The target is a plant (Mesangiospermae) protein annotated as serine/threonine-protein phosphatase 6 regulatory subunit 2-like, or possibly one domain of it.

Target sequence: MFVVAFFFFFLQVETILDKDSYTLEELLDEDEIIQECKALNNRLINFLREKPQVEQLLRYIVEEADSDAEKKRTIKFPFIACEIFTCEVDIILRTLVDDRELMDLLFSFLEPDRNHSTQLAGYFSKVVICLLMRKTMPFMNYIQVSNLPY

Starting minibinder: EEEFENNLSDFFDALYRILKRIYDIIKDNEDGDEDDELNKLFIRIYDRFKRVYKKFKDGLEEDAGKDAFQTFLRIIKALSNDEDDEDDEDDED

Co-folded model of the target and the binder:
């Protein structure tokens, strides 16, 4: 009995991916999303690596939620986004670091006019350190030529 | 190549400005709760970076700067991964 329920639990990401349409938020809300990323689920990774998904993941980290947003938006999704960027899936980091618009979005967190919560600063810093360690040369090139706010 | 040497100085300066800005953001928000473990980790990384950056700025030769940067990368890896239970190498400072 538990073995059958356990298999259905691990298939829930695949069930979402089998739908005619689905959203990033549906995937992020699944308990096994990080495990599936670390297992290099090809269908999941091919969805997450696309620029619109990387952009939305970045916005969860760098933008404050609306004052009436649910805990998923304010707590869960920023955490999951950070974990996705830092769980060693190279192709997702490559989409980010190779796209000037996405890197500018990431570093918009440092703009003086942004609201800077301590929680989001921690997630932002973890992503920046990951890029420094895993994508050193593209990261060096970006920060040397960019007019970063600070 | 030779641009690496010039780029290293520009890189350290740019990296310092970014890390200091993050540090200032964290400190300006005060110590919210005791559950800011990522912020504590970042502060430790920043403090070690400041030592590396000072050695680089005070360095009389290019090799000291390269060695300082490689040491900093090893420190980040150790602090970030909880990999103290990996075979710790005898890495002198």
């Amino acid at each position: 009995m538990f073995v059958v329920a356990f298999f259905f639990f691990f298939l829930q990401v695949e069930t979402i991916l089998d739908k005619d349409s689905y959203t990033l938020e549906e995937l992020l809300d699944e308990d096994e999303i990080i495990q599936e990323c670390k297992a290099l689920n090809n269908r999941l990774i091919n969805f997450l690596r696309e620029k619109p998904q990387v952009e939305q993941l970045l916005r969860y980290i760098v933008e404050e939620a609306d004052s009436d947003a649910e805990k998923k938006r304010t707590i869960k999704f920023p955490f999951i986004a950070c974990e996705i960027f830092t769980c060693e899936v190279d192709i997702i980091l490559r989409t980010l670091v190779d796209d000037r618009e996405l890197m500018d979005l990431l570093f918009s967190f440092l703009e003086p006019d942004r609201n800077h919560s301590t929680q989001l600063a921690g997630y932002f810093s973890k992503v920046v350190i990951c890029l420094l360690m895993r994508k050193t040369m593209p990261f060096m090139n970006y920060i040397q030529v960019s007019n970063l706010p600070y | 190549e030779e641009e690496f040497e010039n780029n290293l100085s520009d890189f350290f300066d740019a990296l310092y400005r970014i890390l200091k800005r993050i540090y200032d953001i964290i400190k300006d928000n005060e110590d919210g709760d005791e559950d800011d473990e990522l912020n504590k980790l970042f502060i430790r990384i920043y403090d070690r970076f400041k030592r590396v950056y000072k050695k680089f700025k005070d360095g009389l030769e290019e090799d000291a700067g390269k060695d300082a940067f490689q040491t900093f990368l090893r420190i980040i890896k150790a602090l970030s991964n909880d990999e103290d239970d990996e075979d710790d190498e005898d890495d002198e400072d």

All structures and binding effects here are computational predictions, not experimental measurements.

Trial 1 introduces F11S and R17K, and the pair ranks better than the start. In the binder's second helix, Phe11 lies against the target's Leu132, Met140, Ile143 and Gln144, whereas the small, polar Ser11 hydrogen-bonds to Gln144. Lys17 only grazes target Tyr150, losing the arginine's hydrogen bond. Binder Leu15 now reaches Met140, perhaps making up for the missing ring, although binder Asn7 loses its backbone hydrogen bond to Gln144. Neither mutation can be credited alone, and both go into the working design.

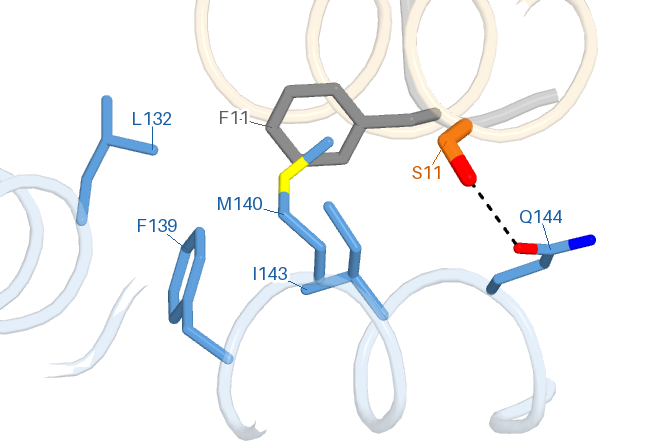
F11S near target Leu132, Met140, Ile143 and Gln144, with the old side chain gray, the new one orange and target residues blue. Only one of the repeated predictions is pictured each time, with dashes for its possible hydrogen bonds; the text goes by what most predictions agree on, which may be fewer bonds.

In trial 2, K77E strengthens predicted binding and is kept. This position in the binder's fourth helix only brushes target Met133 before and after, so the contacts do not explain the gain. A negative charge plausibly suits the neighboring target Arg134 better than a positive one.

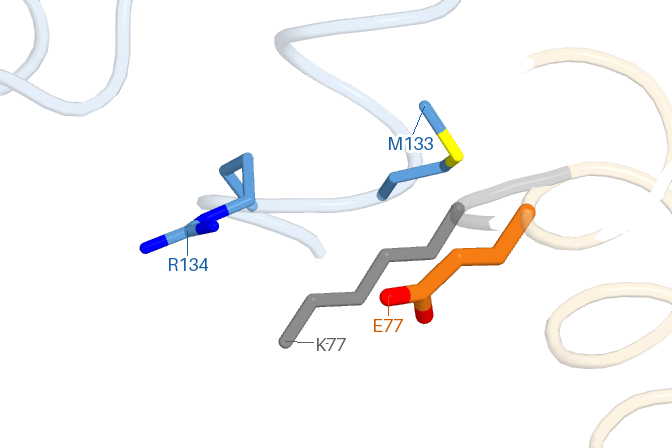
K77E beside target Met133 and Arg134.

Trial 3 tests N39L, which ranks far below the working design. Asn39, in the binder's third helix, hydrogen-bonds to the backbone of target Thr118 and Gly122. Leucine is similar in size but has no amide to make such bonds, and the variant yields no reliable binding arrangement. The asparagine probably acts as an anchor, and it stays.

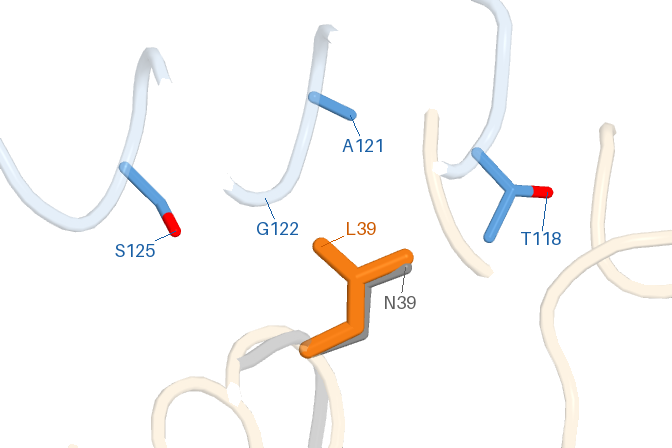
N39L overlaid on the earlier pose, near target Thr118, Gly122 and Ser125.

Trial 4 combines E2Q with L19Q, and predicted binding is much weaker. Binder Glu2, in the first helix, has no lasting target contact, and Leu19, in the second, only skims target Ile129. The variant cannot be placed with confidence and is dropped. A polar glutamine at 19 might disturb the binder's own hydrophobic packing, but such sparse contacts cannot settle the cause.

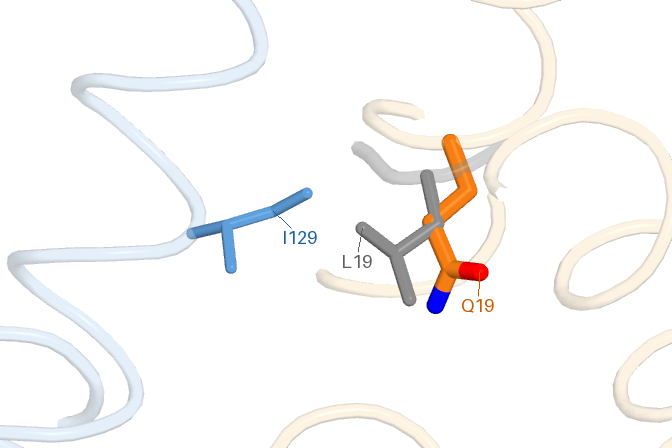
L19Q near target Ile129.

E3T and R21K, in trial 5, are computed to be strongly unfavorable. Binder position 3 has no steady contact either way. Arg21, in the second helix, rests against target Leu110 and Tyr150 and hydrogen-bonds to the Leu110 backbone, while lysine retains only the Leu110 packing. The binder shifts, and its Ile25 leaves target His116. Since the charge is preserved, arginine's reach and flat guanidinium group may be what matters. The pair is discarded.

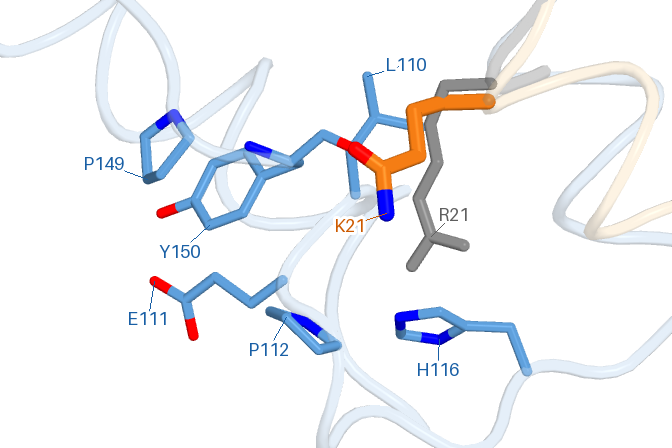
R21K near target Leu110, His116 and Tyr150.

With N7Y and A14Y, trial 6 ranks much worse. In a binder loop, Asn7 hardly meets target Gln144, whereas Tyr7 spreads over Met140, Asn141 and Gln144 and hydrogen-bonds to Asn141. In the second helix, Tyr14 keeps alanine's contact with Ile143 and adds Gln144, which binder Asp10 no longer touches. The rings may crowd this patch, though the contacts show no clear cause. More contact need not mean a better design, and neither tyrosine is kept.

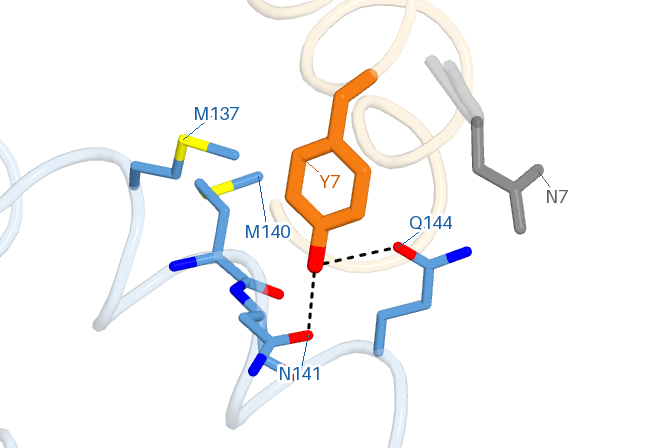
N7Y near target Met140, Asn141 and Gln144.

Trial 7 pairs R21H with L38K, giving far weaker predicted binding. The shorter His21 loses the hold on target Leu110 and just grazes Tyr150. Leu38, in the binder's third helix, sits against target Gly122, Tyr123 and Lys126, where a lysine would bring like charges together. The binder adopts a different pose, with Lys38 faintly touching target Gln144 and Val145. Either mutation could be responsible, and both are dropped.

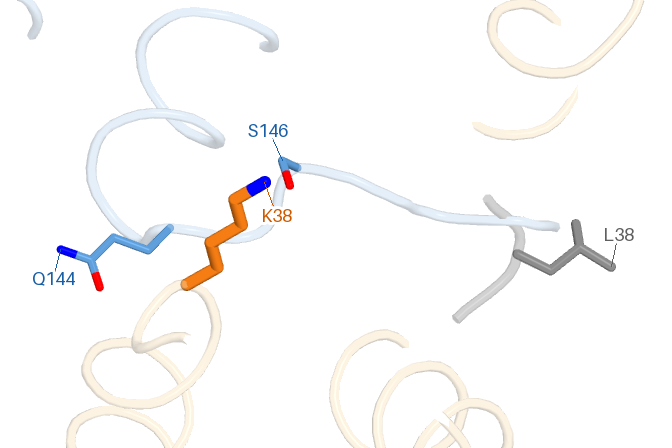
L38K near target Gln144 and Ser146, with the old binder overlaid on the new pose.

In trial 8, E1N and N29L together rank far lower and are set aside. The binder's first residue makes no steady contact in either form. Its loop residue Asn29 hydrogen-bonds to the backbone of target His116, whereas Leu29 only brushes Thr118 and Gly122. The pose shifts, so binder Ile22 and Ile25 gain packing while Asp10, Ser11 and Ala14 lose their contacts with target Gln144 and Ile143. This trial cannot tell which mutation drives the movement.

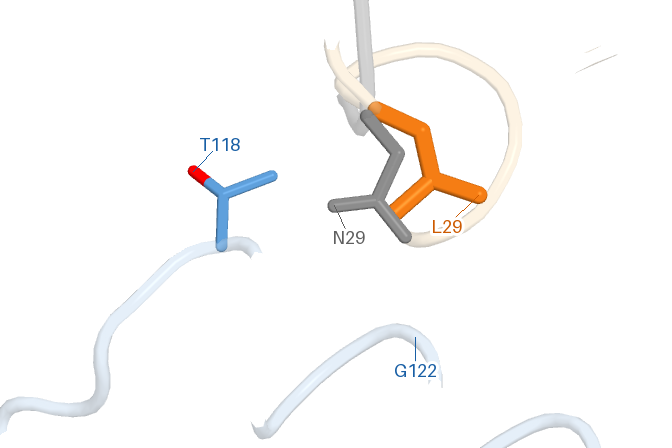
N29L near target Thr118 and Gly122, with the old binder overlaid on the new pose.

Trial 9 makes F69Y and I76V in the binder's fourth helix, and the result is computed to be very unfavorable. Phe69 lies against target Thr136, and Ile76 against Met133. One mutation adds a hydroxyl and the other removes a methyl group, yet no dependable pose emerges. The fit here may be tight, and the original residues remain.

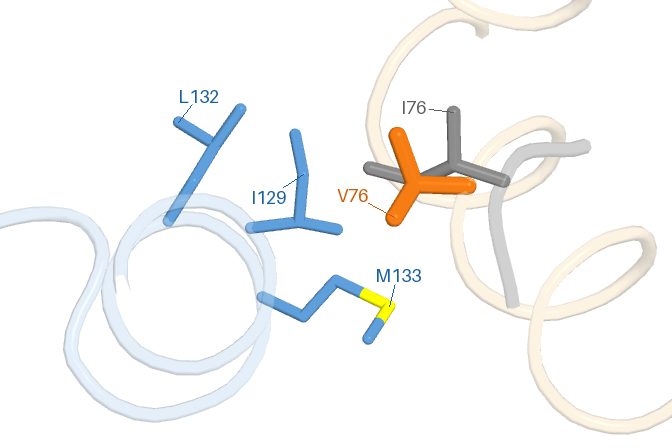
I76V overlaid on the earlier pose, near target Ile129, Leu132 and Met133.

For K17L with I25S, in trial 10, predicted binding weakens sharply. Both sit in the binder's second helix, where Lys17 scarcely meets target Tyr150 but Ile25 nestles against Leu110 and His116. The variant has no trustworthy pose and is dropped. Losing isoleucine's hydrophobic bulk seems the likelier cause, although it is not tested alone.

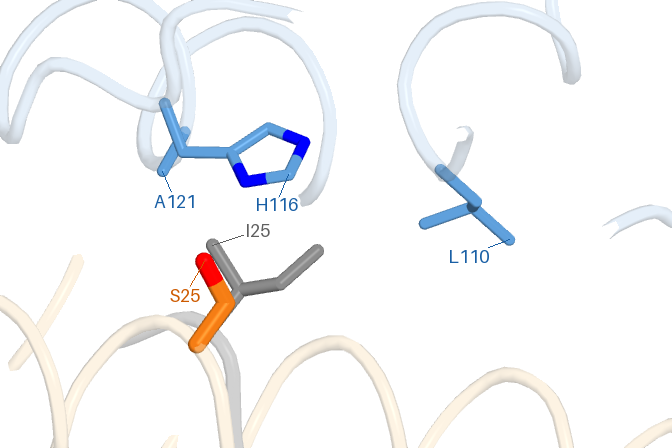
I25S overlaid on the earlier pose, near target Leu110, His116 and Ala121.

Trial 11 brings T71K and S80V to the binder's fourth helix, and the design ranks higher. Position 71 has no steady target contact with either residue. Ser80 only skims target Met133, while Val80 settles against it. A nonpolar partner for the methionine is a reasonable explanation, though Lys71 may contribute indirectly. Both mutations join the working design.

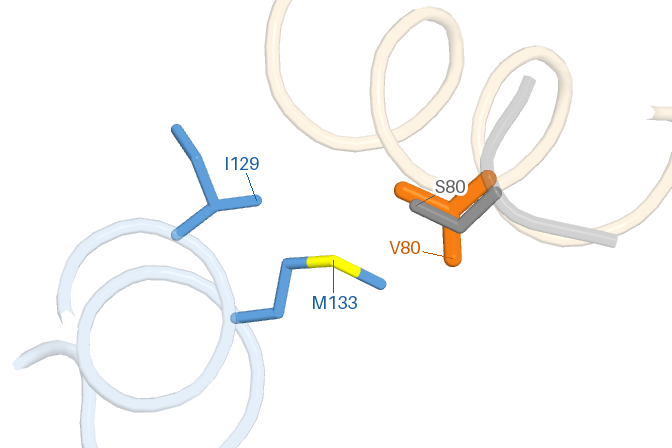
S80V near target Ile129 and Met133.

Trial 12 tries N29L alone, and it ranks about the same. Leucine gives up the hydrogen bond to the target His116 backbone but lies against His116 and Ser117, and binder Ile18 gains contact with Leu110. The bond therefore looks replaceable, suggesting that the fall in trial 8 involved E1N or the earlier sequence background. Asn29 stays.

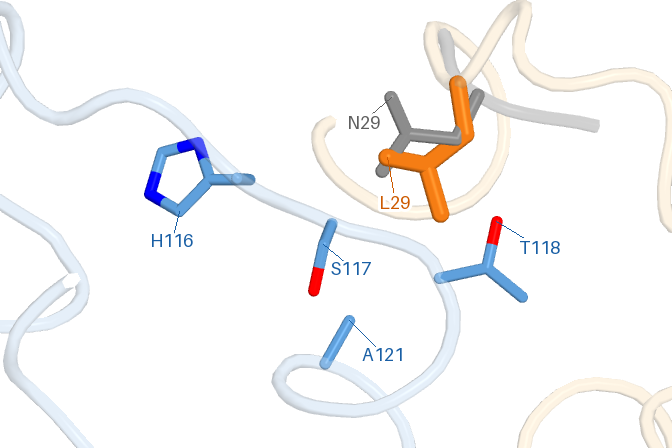
N29L beside target His116, Ser117 and Thr118.

F42M and I45V, in trial 13, make predicted binding stronger and are carried forward. In the binder's third helix, Met42 keeps phenylalanine's contacts with target Ser125 and Ile129, and Val45 keeps isoleucine's with Ile129. Elsewhere, binder Leu41 gains Ile129, Phe72 gains Leu132 and Asn7 gains Gln144. A flexible methionine and a smaller valine may let the helices settle more snugly, though their effects are not separated.

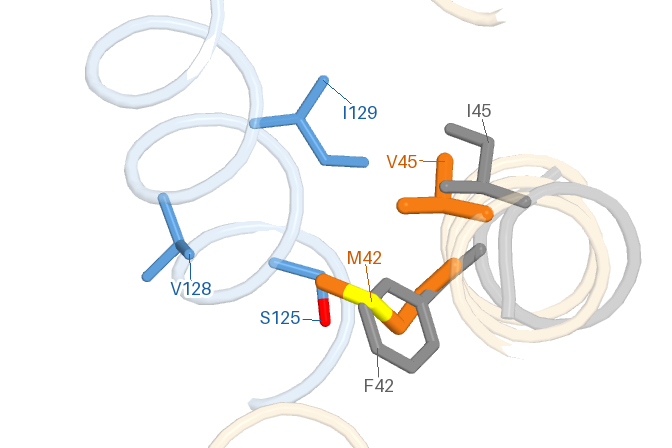
F42M and I45V near target Ser125, Val128 and Ile129.

Trial 14 joins N29L to A78K, with little change in predicted binding. Binder Asn29 now hydrogen-bonds to target Thr118 as well as the His116 backbone, and leucine trades these bonds for packing along His116, Ser117 and Thr118. Position 78, in the fourth helix, makes no steady contact as alanine or lysine. Neither mutation is kept.

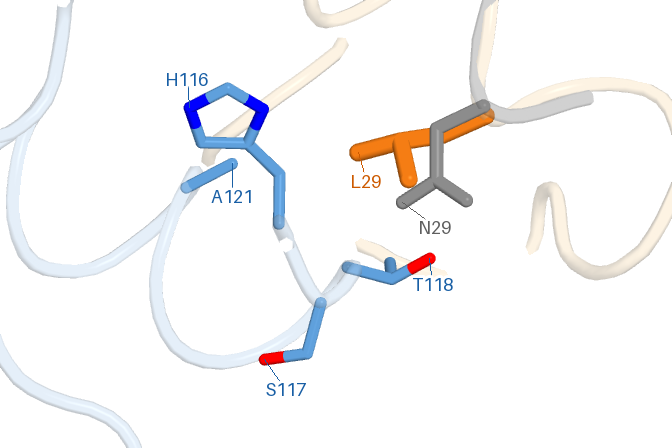
N29L near target His116, Ser117, Thr118 and Ala121.

In trial 15, N39Y with E77W ranks far worse. Binder Tyr39 has no stable target contact, forfeiting the hydrogen bonds to the Thr118 and Gly122 backbone. Trp77 lies against target Met133 and Arg134 but cannot form the salt bridge that Glu77 makes with Arg134 in the working design. Binder Asp36, Leu38 and Leu41 also lose contacts. Trial 3 suggests that removing Asn39 could be enough, so tryptophan's share is unknown. Both are discarded.

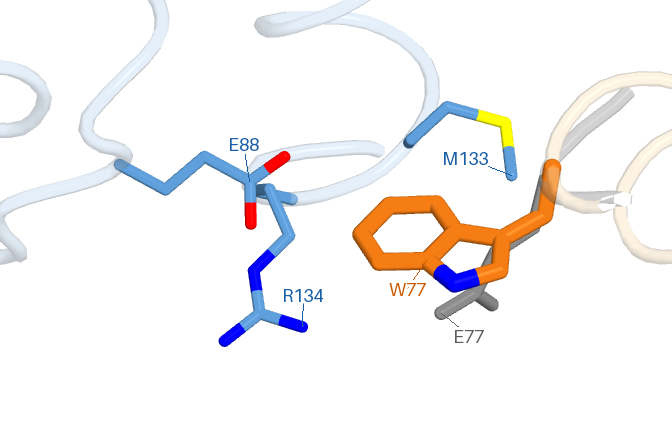
E77W near target Glu88, Met133 and Arg134.

Trial 16 applies N29L alone to the current working design, and the ranking is essentially unchanged. Packing against target His116, Ser117 and Thr118 again replaces the hydrogen bonds, and binder Ile18, Ile22 and Met42 pick up contacts. The exchange appears even, and Asn29 remains.

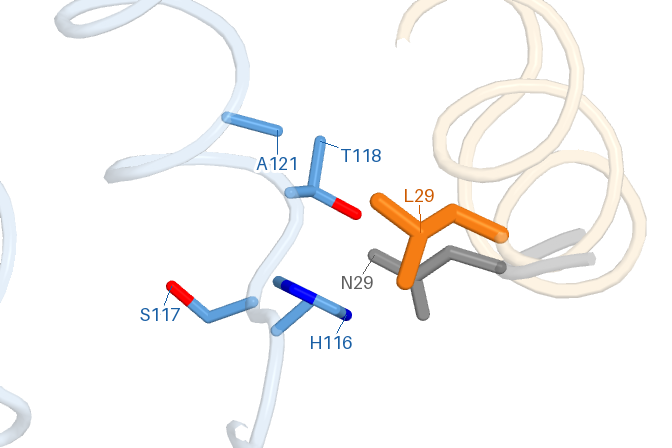
N29L alongside target His116, Ser117 and Thr118.

D67E, in trial 17, is computed to be roughly neutral and is not adopted. Neither acid makes steady target contact from this spot in the binder's fourth helix, so lengthening the side chain probably has little to act on.

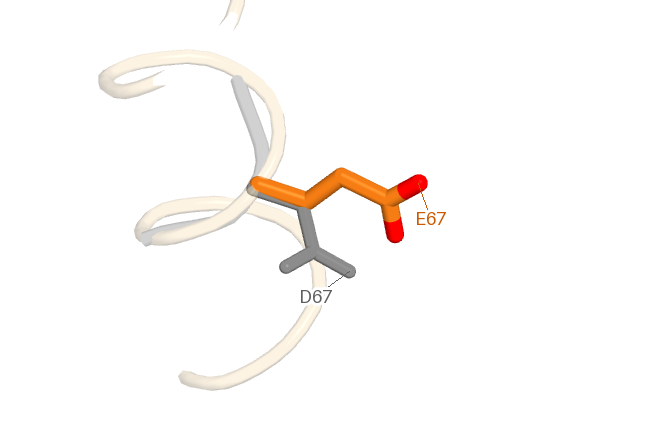
D67E, with no target residue close enough to be drawn.

Trial 18 introduces N7S and D10L, and predicted binding is weaker. Binder Asn7 and Asp10, in the loop and the second helix, both rest against target Gln144. The shorter Ser7 hardly reaches it, while Leu10 keeps the contact but offers a nonpolar side chain to a polar amide. Either could account for the loss, and both are dropped.

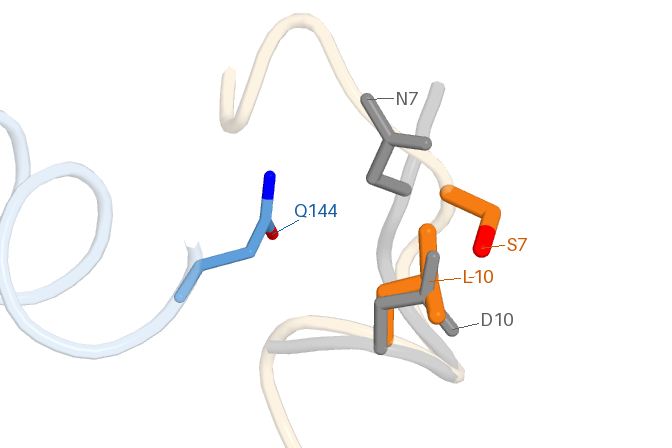
D10L and N7S beside target Gln144.

The best design overall is the one from trial 13, carrying F11S, R17K, F42M, I45V, T71K, K77E and S80V. It ranks far better than the start, and its interface is predicted with confidence.

Final minibinder: EEEFENNLSDSFDALYKILKRIYDIIKDNEDGDEDDELNKLMIRVYDRFKRVYKKFKDGLEEDAGKDAFQKFLRIIEALVNDEDDEDDEDDED

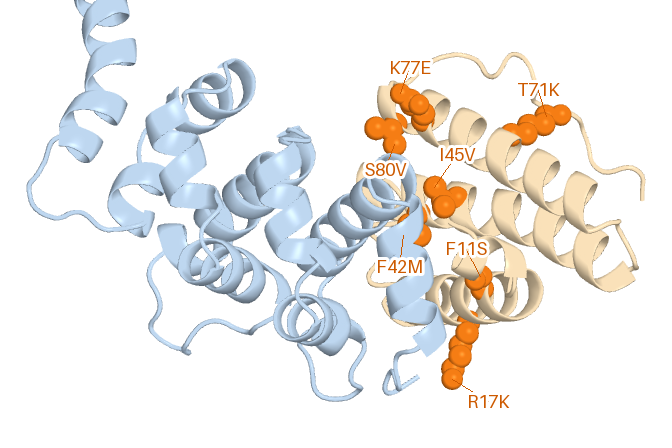
The whole final complex, with the target pale blue, the binder pale orange and side chains that differ from the start as orange spheres.

For this target, the predictions favor a broad hydrophobic face with well-placed polar anchors. The binder's second helix supplies Ala14, Leu15, Ile18, Ile22 and Ile25 to a surface that includes target Phe107, Leu110, Phe124, Met140 and Ile143. Its third helix sets Leu38 against Tyr123 and Lys126, and moderately sized Leu41, Met42 and Val45 against Ile129. In the fourth, nonpolar Phe69, Phe72, Leu73, Ile76 and Val80 cover the patch around Leu132, Met133 and Thr136.

Among the binder's polar positions, the best-supported choices are asparagine at 39, for the target backbone at Thr118 and Gly122, and an acid at 77, near Arg134. Paired mutations also point to arginine at 21, for Leu110 and Tyr150, and to compact polar residues at 7, 10 and 11, around Gln144. Position 29 can accept asparagine or leucine.

The predictions argue against replacing Asn39 or Arg21. Less certainly, because the mutations came in pairs, they disfavor tyrosines at 7 and 14, polar or charged residues at 19, 25 and 38, and even conservative changes at 69 and 76.